The target is a chalcone/stilbene synthase C-terminal domain-containing protein from Planctomycetota.

Target sequence: MSWRIGNHGFEMGLSRRVPELLRAHTRAWIEPWLAGHGLGTRDVGSWAVHPGGPSIITAVQQSLALDDQKVELSRRILRDHGNMSSPTVLFILDALMHANARRPWVTLAFGPGLAGEAMLLA

Starting nanobody, numbered sequentially rather than by an antibody scheme: QVQLVESGGGLVQAGGSLRLSCAASGSISSFNIMGWYRQAPGKERELVAAIARGGILKYADSVKGRFTISRDNAKNTVYLQMNSLKPEDTAVYYCNFRQTRRRGRITILRIYWGKGTPVTVSS

Structure prediction before any mutation:
């Protein structure tokens, strides 16, 4: 499953506002969900953020107060494979497995209209 | 794909009322949480109100007693009744829908935002 961040078609400068929205609100979206599973954000071993660009990874990192290590795989995927329009969950999971990433894993993907999906894998 | 469409914004005099609506198109699923946020010029986006399937979760202190959130699950629609409006309520109002699902050992959270509807309250 994959998403791309796109224009809303209604607001001027929509691409500039997406990182601001994610920085401001990602923690509030994710923390209660993890808490329902007995986890804080610092208990997550690895975060895989599949974004439209580097500013999205940075916004998520800032919102969740993640160390650089926690988002390194996300930045490597972007650097090596660019902004892929339809990467599958299997591609992200394969990257985490090959990097021998510390569990549990959270994957984040964002799509049109700021639709988002998060997956938790223990 | 789910898209959220807000309506009901506009210009109103202080003391007046507006009713905002936000409907999810293209969805047949229910949503765990629906809510409203607002962003005034030069300020951070803030939560206004949130409602779960089981009842109201939260109102911002600045709107308690004046705003009422409600939802219609059959229509996948959330409403915000805004009474006794003040100039400081001037902002773009955004709806937000959240859905959680479990598939075996995988837990999925889905989050949707509307495009925003401007509300201007004049003196």
């Amino acid at each position: 499953m994959s998403w791309r961040i796109g224009n809303h078609g209604f607001e001027m400068g929509l691409s500039r506002r997406v990182p601001e929205l994610l920085r401001a609100h990602t923690r509030a979206w994710i923390e209660p969900w993890l808490a329902g599973h007995g986890l804080g954000t610092r208990d997550v071993g690895s975060w895989a953020v599949h974004p439209g660009g580097p500013s999205i990874i940075t916004a998520v990192q800032q919102s969740l107060a993640l160390d650089d290590q926690k988002v390194e795989l996300s930045r490597r995927i972007l650097r090596d494979h660019g902004n892929m329009s339809s990467p599958t969950v299997l591609f992200i999971l394969d990257a985490l497995m090959h990097a021998n990433a510390r569990r549990p894993w959270v994957t984040l993907a964002f799509g049109p209209g700021l639709a988002g999906e998060a997956m938790l894998l223990a | 794909q789910v898209q959220l469409v807000e309506s009901g914004g506009g210009l109103v005099q202080a003391g007046g009322s507006l009713r905002l609506s936000c409907a999810a198109s293209g969805s047949i699923s229910s949503f765990n949480i629906m809510g409203w946020y607002r962003q005034a010029p030069g300020k951070e986006r803030e939560l206004v109100a949130a409602i779960a399937r089981g009842g109201i979760l939260k109102y911002a202190d600045s709107v308690k007693g004046r705003f009422t959130i409600s939802r219609d699950n059959a229509k996948n629609t959330v409403y915000l009744q805004m009474n006794s409006l003040k100039p400081e309520d001037t902002a773009v109002y955004y709806c937000n829908f959240r859905q959680t699902r479990r598939r075996g050992r995988i837990t999925i959270l889905r989050i949707y935002w509307g495009k925003g509807t401007p509300v201007t309250v004049s003196s």

All structures and effects described here are computed predictions, and none has been confirmed by experiment.

## Variant 1: G54D and Y112W

The binder's Gly54, in CDR2, has no stable target contact, while Tyr112, in CDR3, rests on target Ala115. What do G54D and Y112W do together?

The variant is predicted to bind far more tightly and becomes the template. Asp54 makes no lasting contact, Trp112 still rests on Ala115, and the binder's neighboring Trp113 gains a backbone hydrogen bond with target Leu114. The larger ring may settle this stretch against the target, although the pair does not isolate its effect.

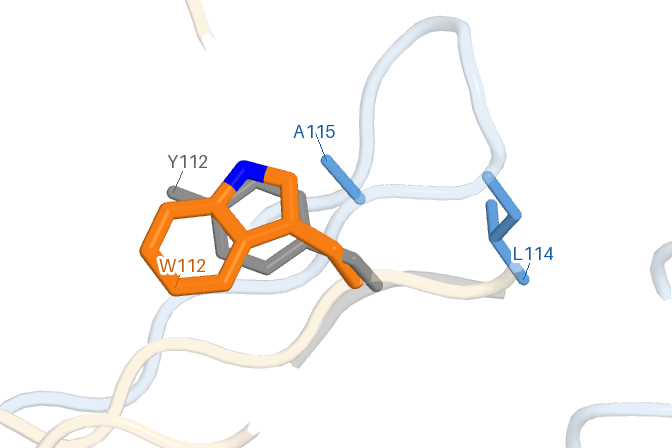
Y112W is shown near target Leu114 and Ala115, with the old side chain gray, the new one orange and target residues blue. Dashes in these pictures mark polar contacts in a single prediction; some don't hold up in repeat predictions, and the text doesn't count them.

## Variant 2: I56R and W112Y

What if I56R changes a CDR2 residue outside the interface while W112Y shrinks the ring lying on target Ala115?

Predicted binding is weaker, so the template stays. Arg56 finds no stable partner, and Tyr112 only grazes Ala115. The binder's Trp113 loses its contact with target His25 and its backbone bond with Leu114, while binder Arg98 shifts a hydrogen bond from the backbone of target Ala28 to that of Trp29. This again suggests that Trp112 supports its neighbor, though I56R may contribute.

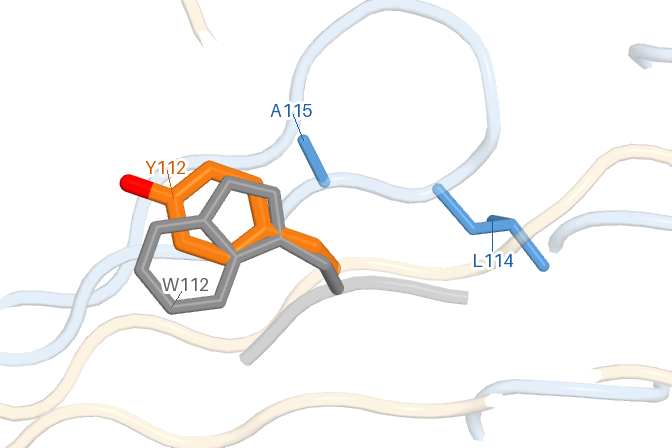
W112Y is shown beside target Leu114 and Ala115.

## Variant 3: T107Y

Thr107 in CDR3 touches Trp33 and His37 on a target helix and forms a backbone hydrogen bond with target Leu120. How does T107Y fare?

It is predicted to be helpful and joins the template. Tyr107 keeps the backbone bond and His37 contact but packs against Leu120 instead of Trp33. An aromatic ring may bridge helix and strand better, outweighing a lost contact between binder Arg45 and target Leu21.

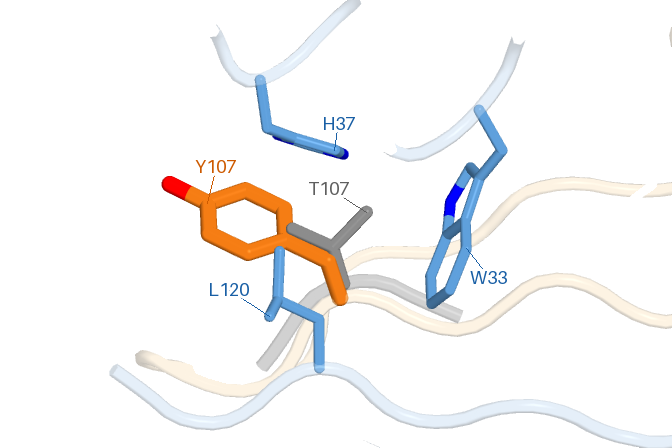
T107Y is shown with target Trp33, His37 and Leu120.

## Variant 4: R110H

The binder's Arg110, in CDR3, lies against target Glu117 and forms a salt bridge with it. What follows from R110H?

The substitution is predicted to be harmful and is dropped. His110 still touches Glu117, but the salt bridge is gone, probably because histidine is shorter and mostly uncharged. A new hydrogen bond from binder Arg98 to the backbone of target Trp29 does not compensate.

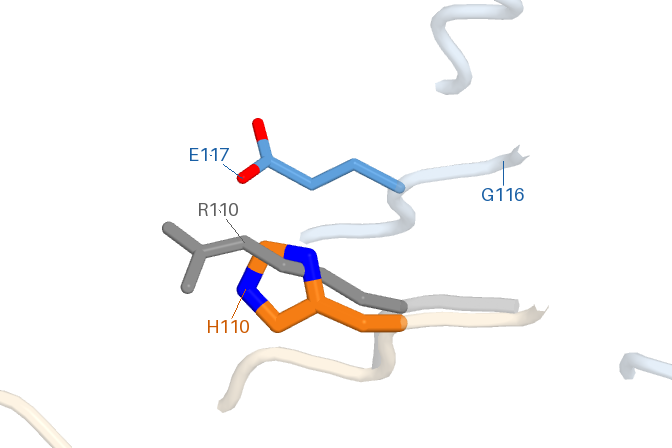
R110H is shown near target Gly116 and Glu117.

## Variant 5: I111E

Ile111 in CDR3 sits against target Trp29 and Gly116, pairing its backbone with the latter. What happens when I111E puts a charge here?

Binding is predicted to be much weaker, and Ile111 stays. Glu111 keeps the backbone pairing and even hydrogen-bonds to Trp29, but no longer packs against Gly116. One hydrogen bond probably cannot repay the cost of stripping water from a carboxylate in this nonpolar spot.

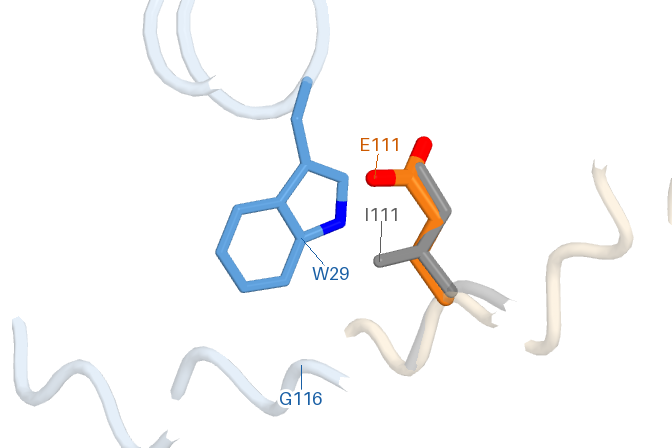
I111E is shown with target Trp29 and Gly116.

## Variant 6: Y107I and I111V

Binder Tyr107 contacts target His37 and Leu120, and binder Ile111 contacts target Trp29 and Gly116. How does shrinking both, through Y107I and I111V, affect the design?

The pair is predicted to be very harmful, and neither is kept. Both positions retain their partners, and Ile107 adds target Trp33, so the contacts do not explain the drop. Either smaller side chain may fill its space less well.

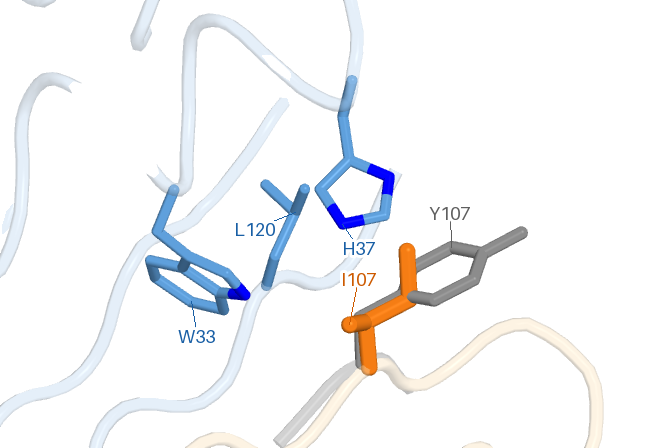
Y107I is shown among target Trp33, His37 and Leu120.

## Variant 7: T100I and I111F

In CDR3, Thr100 only brushes target Trp33, whereas Ile111 lies against target Trp29 and Gly116. What comes of combining T100I with I111F?

Predicted binding hardly changes, and the template stands. Ile100 has no lasting contact, while Phe111 keeps the old partners and also reaches the target's Phe110, Leu114 and Ala115. The site seems to accept a larger hydrophobic group, although the two substitutions could offset each other.

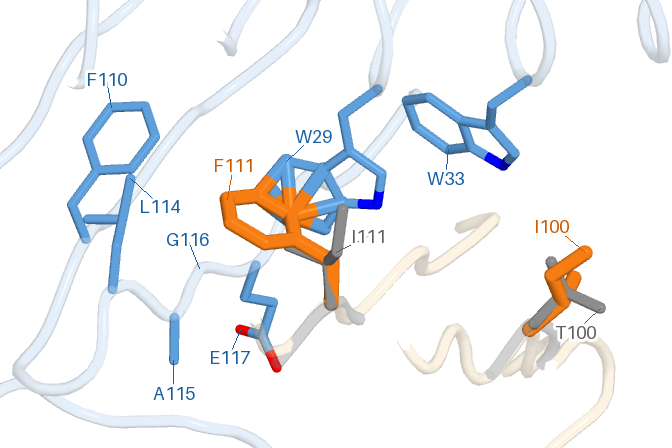
I111F and T100I are shown with target residues including Trp29, Trp33, Phe110, Leu114 and Gly116.

## Variant 8: R110K

R110K keeps a positive charge where the binder's arginine pairs with target Glu117. What is the effect?

This variant is predicted to bind more weakly, so Arg110 remains. Lys110 touches Glu117 without forming a salt bridge, and binder Arg98 loses its packing against target Trp29. Taken with histidine, this suggests that the site needs arginine's reach and broad guanidinium group as well as its charge.

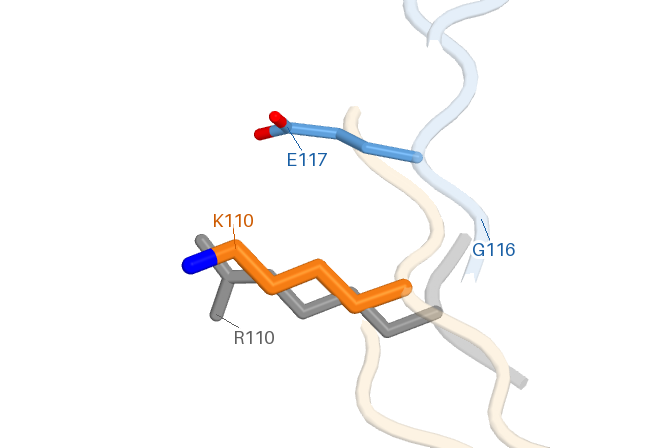
R110K is shown beside target Gly116 and Glu117.

## Variant 9: W112I

The binder's Trp112 rests on target Ala115. What does W112I, which trades the ring for a branched aliphatic group, do?

It is predicted to be very harmful and is discarded. Ile112 merely skims target Gly113, Leu114 and Ala115. Binder Arg110 loses both its packing and its salt bridge with target Glu117, and binder Arg98 stops packing against target Trp29. The broad indole therefore appears to help position the surrounding loop.

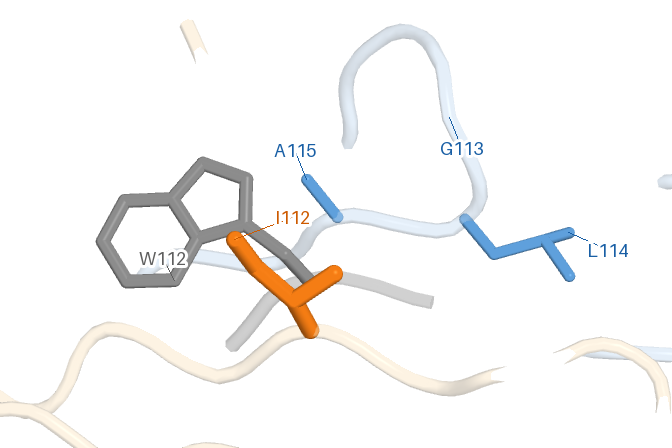
W112I is shown near target Gly113, Leu114 and Ala115.

## Variant 10: L109V

Leu109 in CDR3 touches target Trp33 and shares a backbone hydrogen bond with target Ala118. How does L109V compare?

Weaker binding is predicted, and the template is unchanged. Yet Val109 keeps those interactions and adds packing against target Trp29 and Ala118, while binder Ile108 reaches target Met119. The contacts do not account for the loss, though branching close to the backbone may crowd this site.

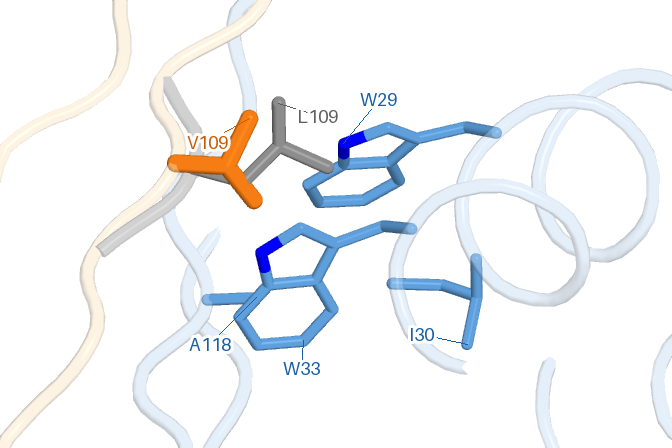
L109V is shown with target Trp29, Ile30, Trp33 and Ala118.

## Variant 11: Y107F

Y107F removes the hydroxyl from the binder ring that lies against target His37 and Leu120. Does that matter?

The substitution is predicted to be harmless but offers no clear gain, so Tyr107 stays. Phe107 makes the same contacts and backbone bond, which suggests that the ring supplies tyrosine's advantage over threonine.

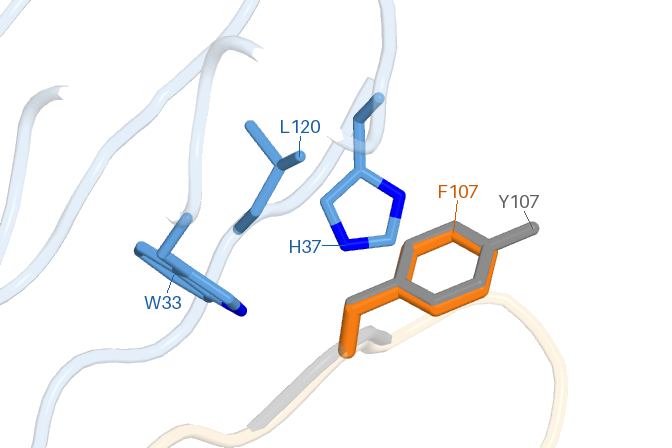
Y107F is shown beside target Trp33, His37 and Leu120.

## Variant 12: L109S

Binder Leu109 leans on target Trp33, with its backbone bonded to target Ala118. What happens when L109S makes it small and polar?

The variant is predicted to bind more tightly and becomes the template. Ser109 keeps both interactions and adds a hydrogen bond to target Trp29, although binder Arg98 loses its packing there. The gain could reflect the new bond or relief from crowding by leucine.

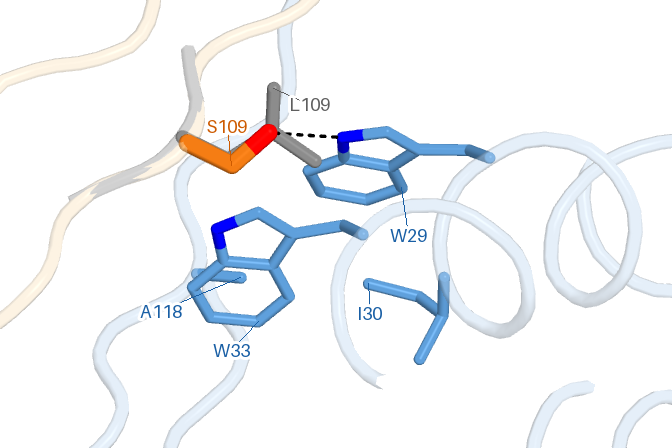
L109S is shown among target Trp29, Ile30, Trp33 and Ala118.

## Variant 13: R105Y

Arg105 in CDR3 makes only glancing contact with target Leu120 and Leu121. What does R105Y change?

Its predicted effect is neutral, and it is not adopted. Tyr105 grazes the same residues, so this position probably lies too near the interface's edge for either side chain to contribute much.

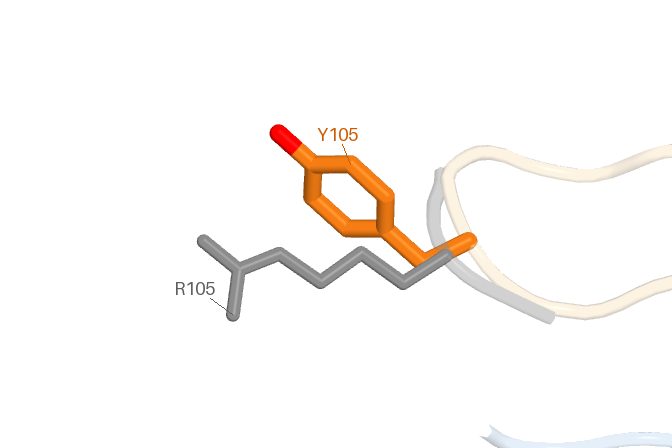
R105Y is shown with no target residue close enough to draw.

## Variant 14: S109G

The side chain of binder Ser109 hydrogen-bonds to target Trp29 and touches Trp33. What if S109G removes it?

The loss is predicted to be harmless, and with no clear gain the template keeps serine. Gly109 retains only the backbone bond with target Ala118, and binder Arg45 loses a hydrogen bond to target His25. Since glycine matches serine while leucine and valine do worse, small size probably matters more than the hydroxyl.

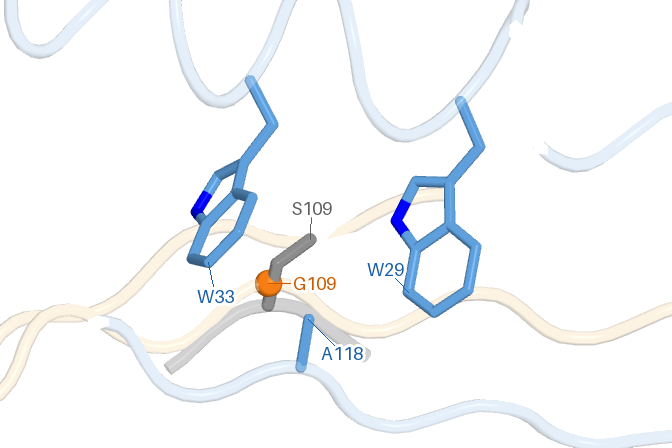
S109G is shown near target Trp29, Trp33 and Ala118.

## Variant 15: R98K

In the current template, Arg98 of CDR3 only brushes target Ala28 and Trp29. How does R98K fare?

Predicted binding is about the same, and Arg98 is retained. Lys98 touches those residues just as lightly, so there seems to be no arginine-specific interaction to lose.

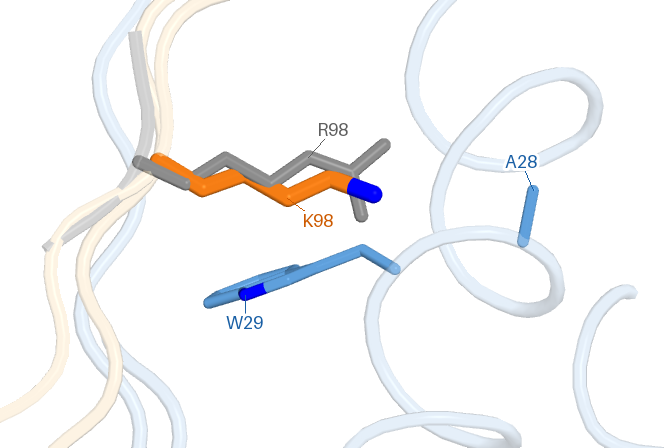
R98K is shown beside target Ala28 and Trp29.

## Variant 16: Y107V and W112Y

Binder Tyr107 meets target His37 and Leu120, while binder Trp112 covers target Ala115. What results from Y107V with W112Y?

Together they are predicted to be harmful, and both are dropped. Val107 keeps its backbone bond and His37 contact but packs against target Trp33 instead of Leu120, as threonine does. Tyr112 still touches Ala115. The result fits the earlier preferences at both positions, without showing which substitution costs more.

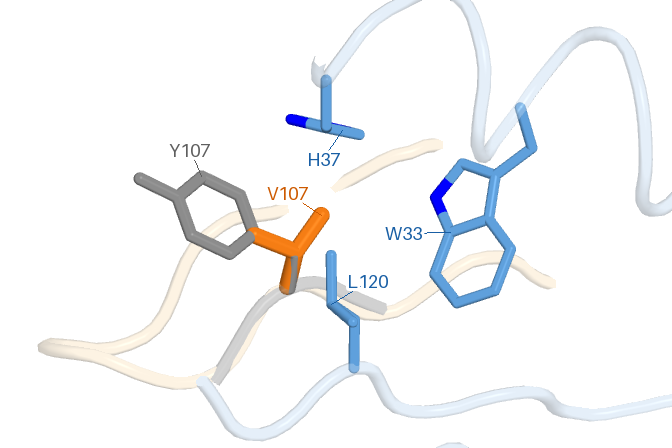
Y107V is shown with target Trp33, His37 and Leu120.

## What the predictions favor

The best design is variant 12, which carries G54D, T107Y, L109S and Y112W. Its interface is modelled with confidence, and it is predicted to bind far more tightly than the starting nanobody.

Final sequence: QVQLVESGGGLVQAGGSLRLSCAASGSISSFNIMGWYRQAPGKERELVAAIARDGILKYADSVKGRFTISRDNAKNTVYLQMNSLKPEDTAVYYCNFRQTRRRGRIYISRIWWGKGTPVTVSS

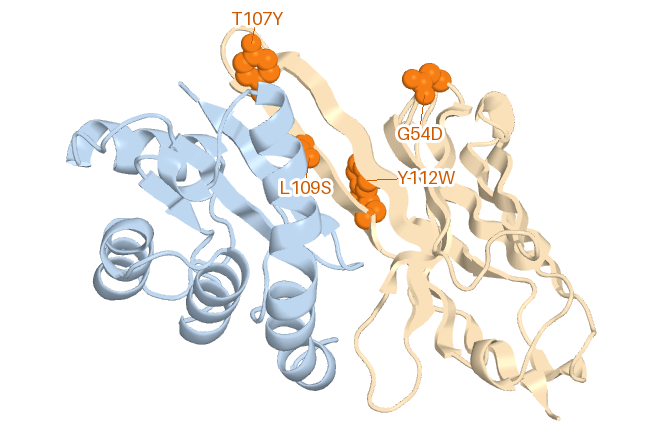
The final complex is shown with the target pale blue, the binder pale orange and side chains that differ from the start as orange spheres.

The predictions favor a binder that runs alongside the target's strand, with the backbones of binder residues 107, 109, 111 and 113 bonded to target Leu120, Ala118, Gly116 and Leu114, respectively. Binder Ile106 and Ile108 add packing along that strand, and framework residues Arg45 and Trp113 meet target His25.

Along the binder, the preferred side chains are an aromatic ring at 107, a small residue at 109, arginine at 110 to pair with target Glu117, a hydrophobic group such as isoleucine at 111, and tryptophan at 112. The substitutions tried at 98 and 105 matter little, and Asp54 has no demonstrated role of its own. The predictions argue against leucine or valine at 109, histidine or lysine at 110, glutamate at 111, isoleucine at 112, and shrinking 107 and 111 together.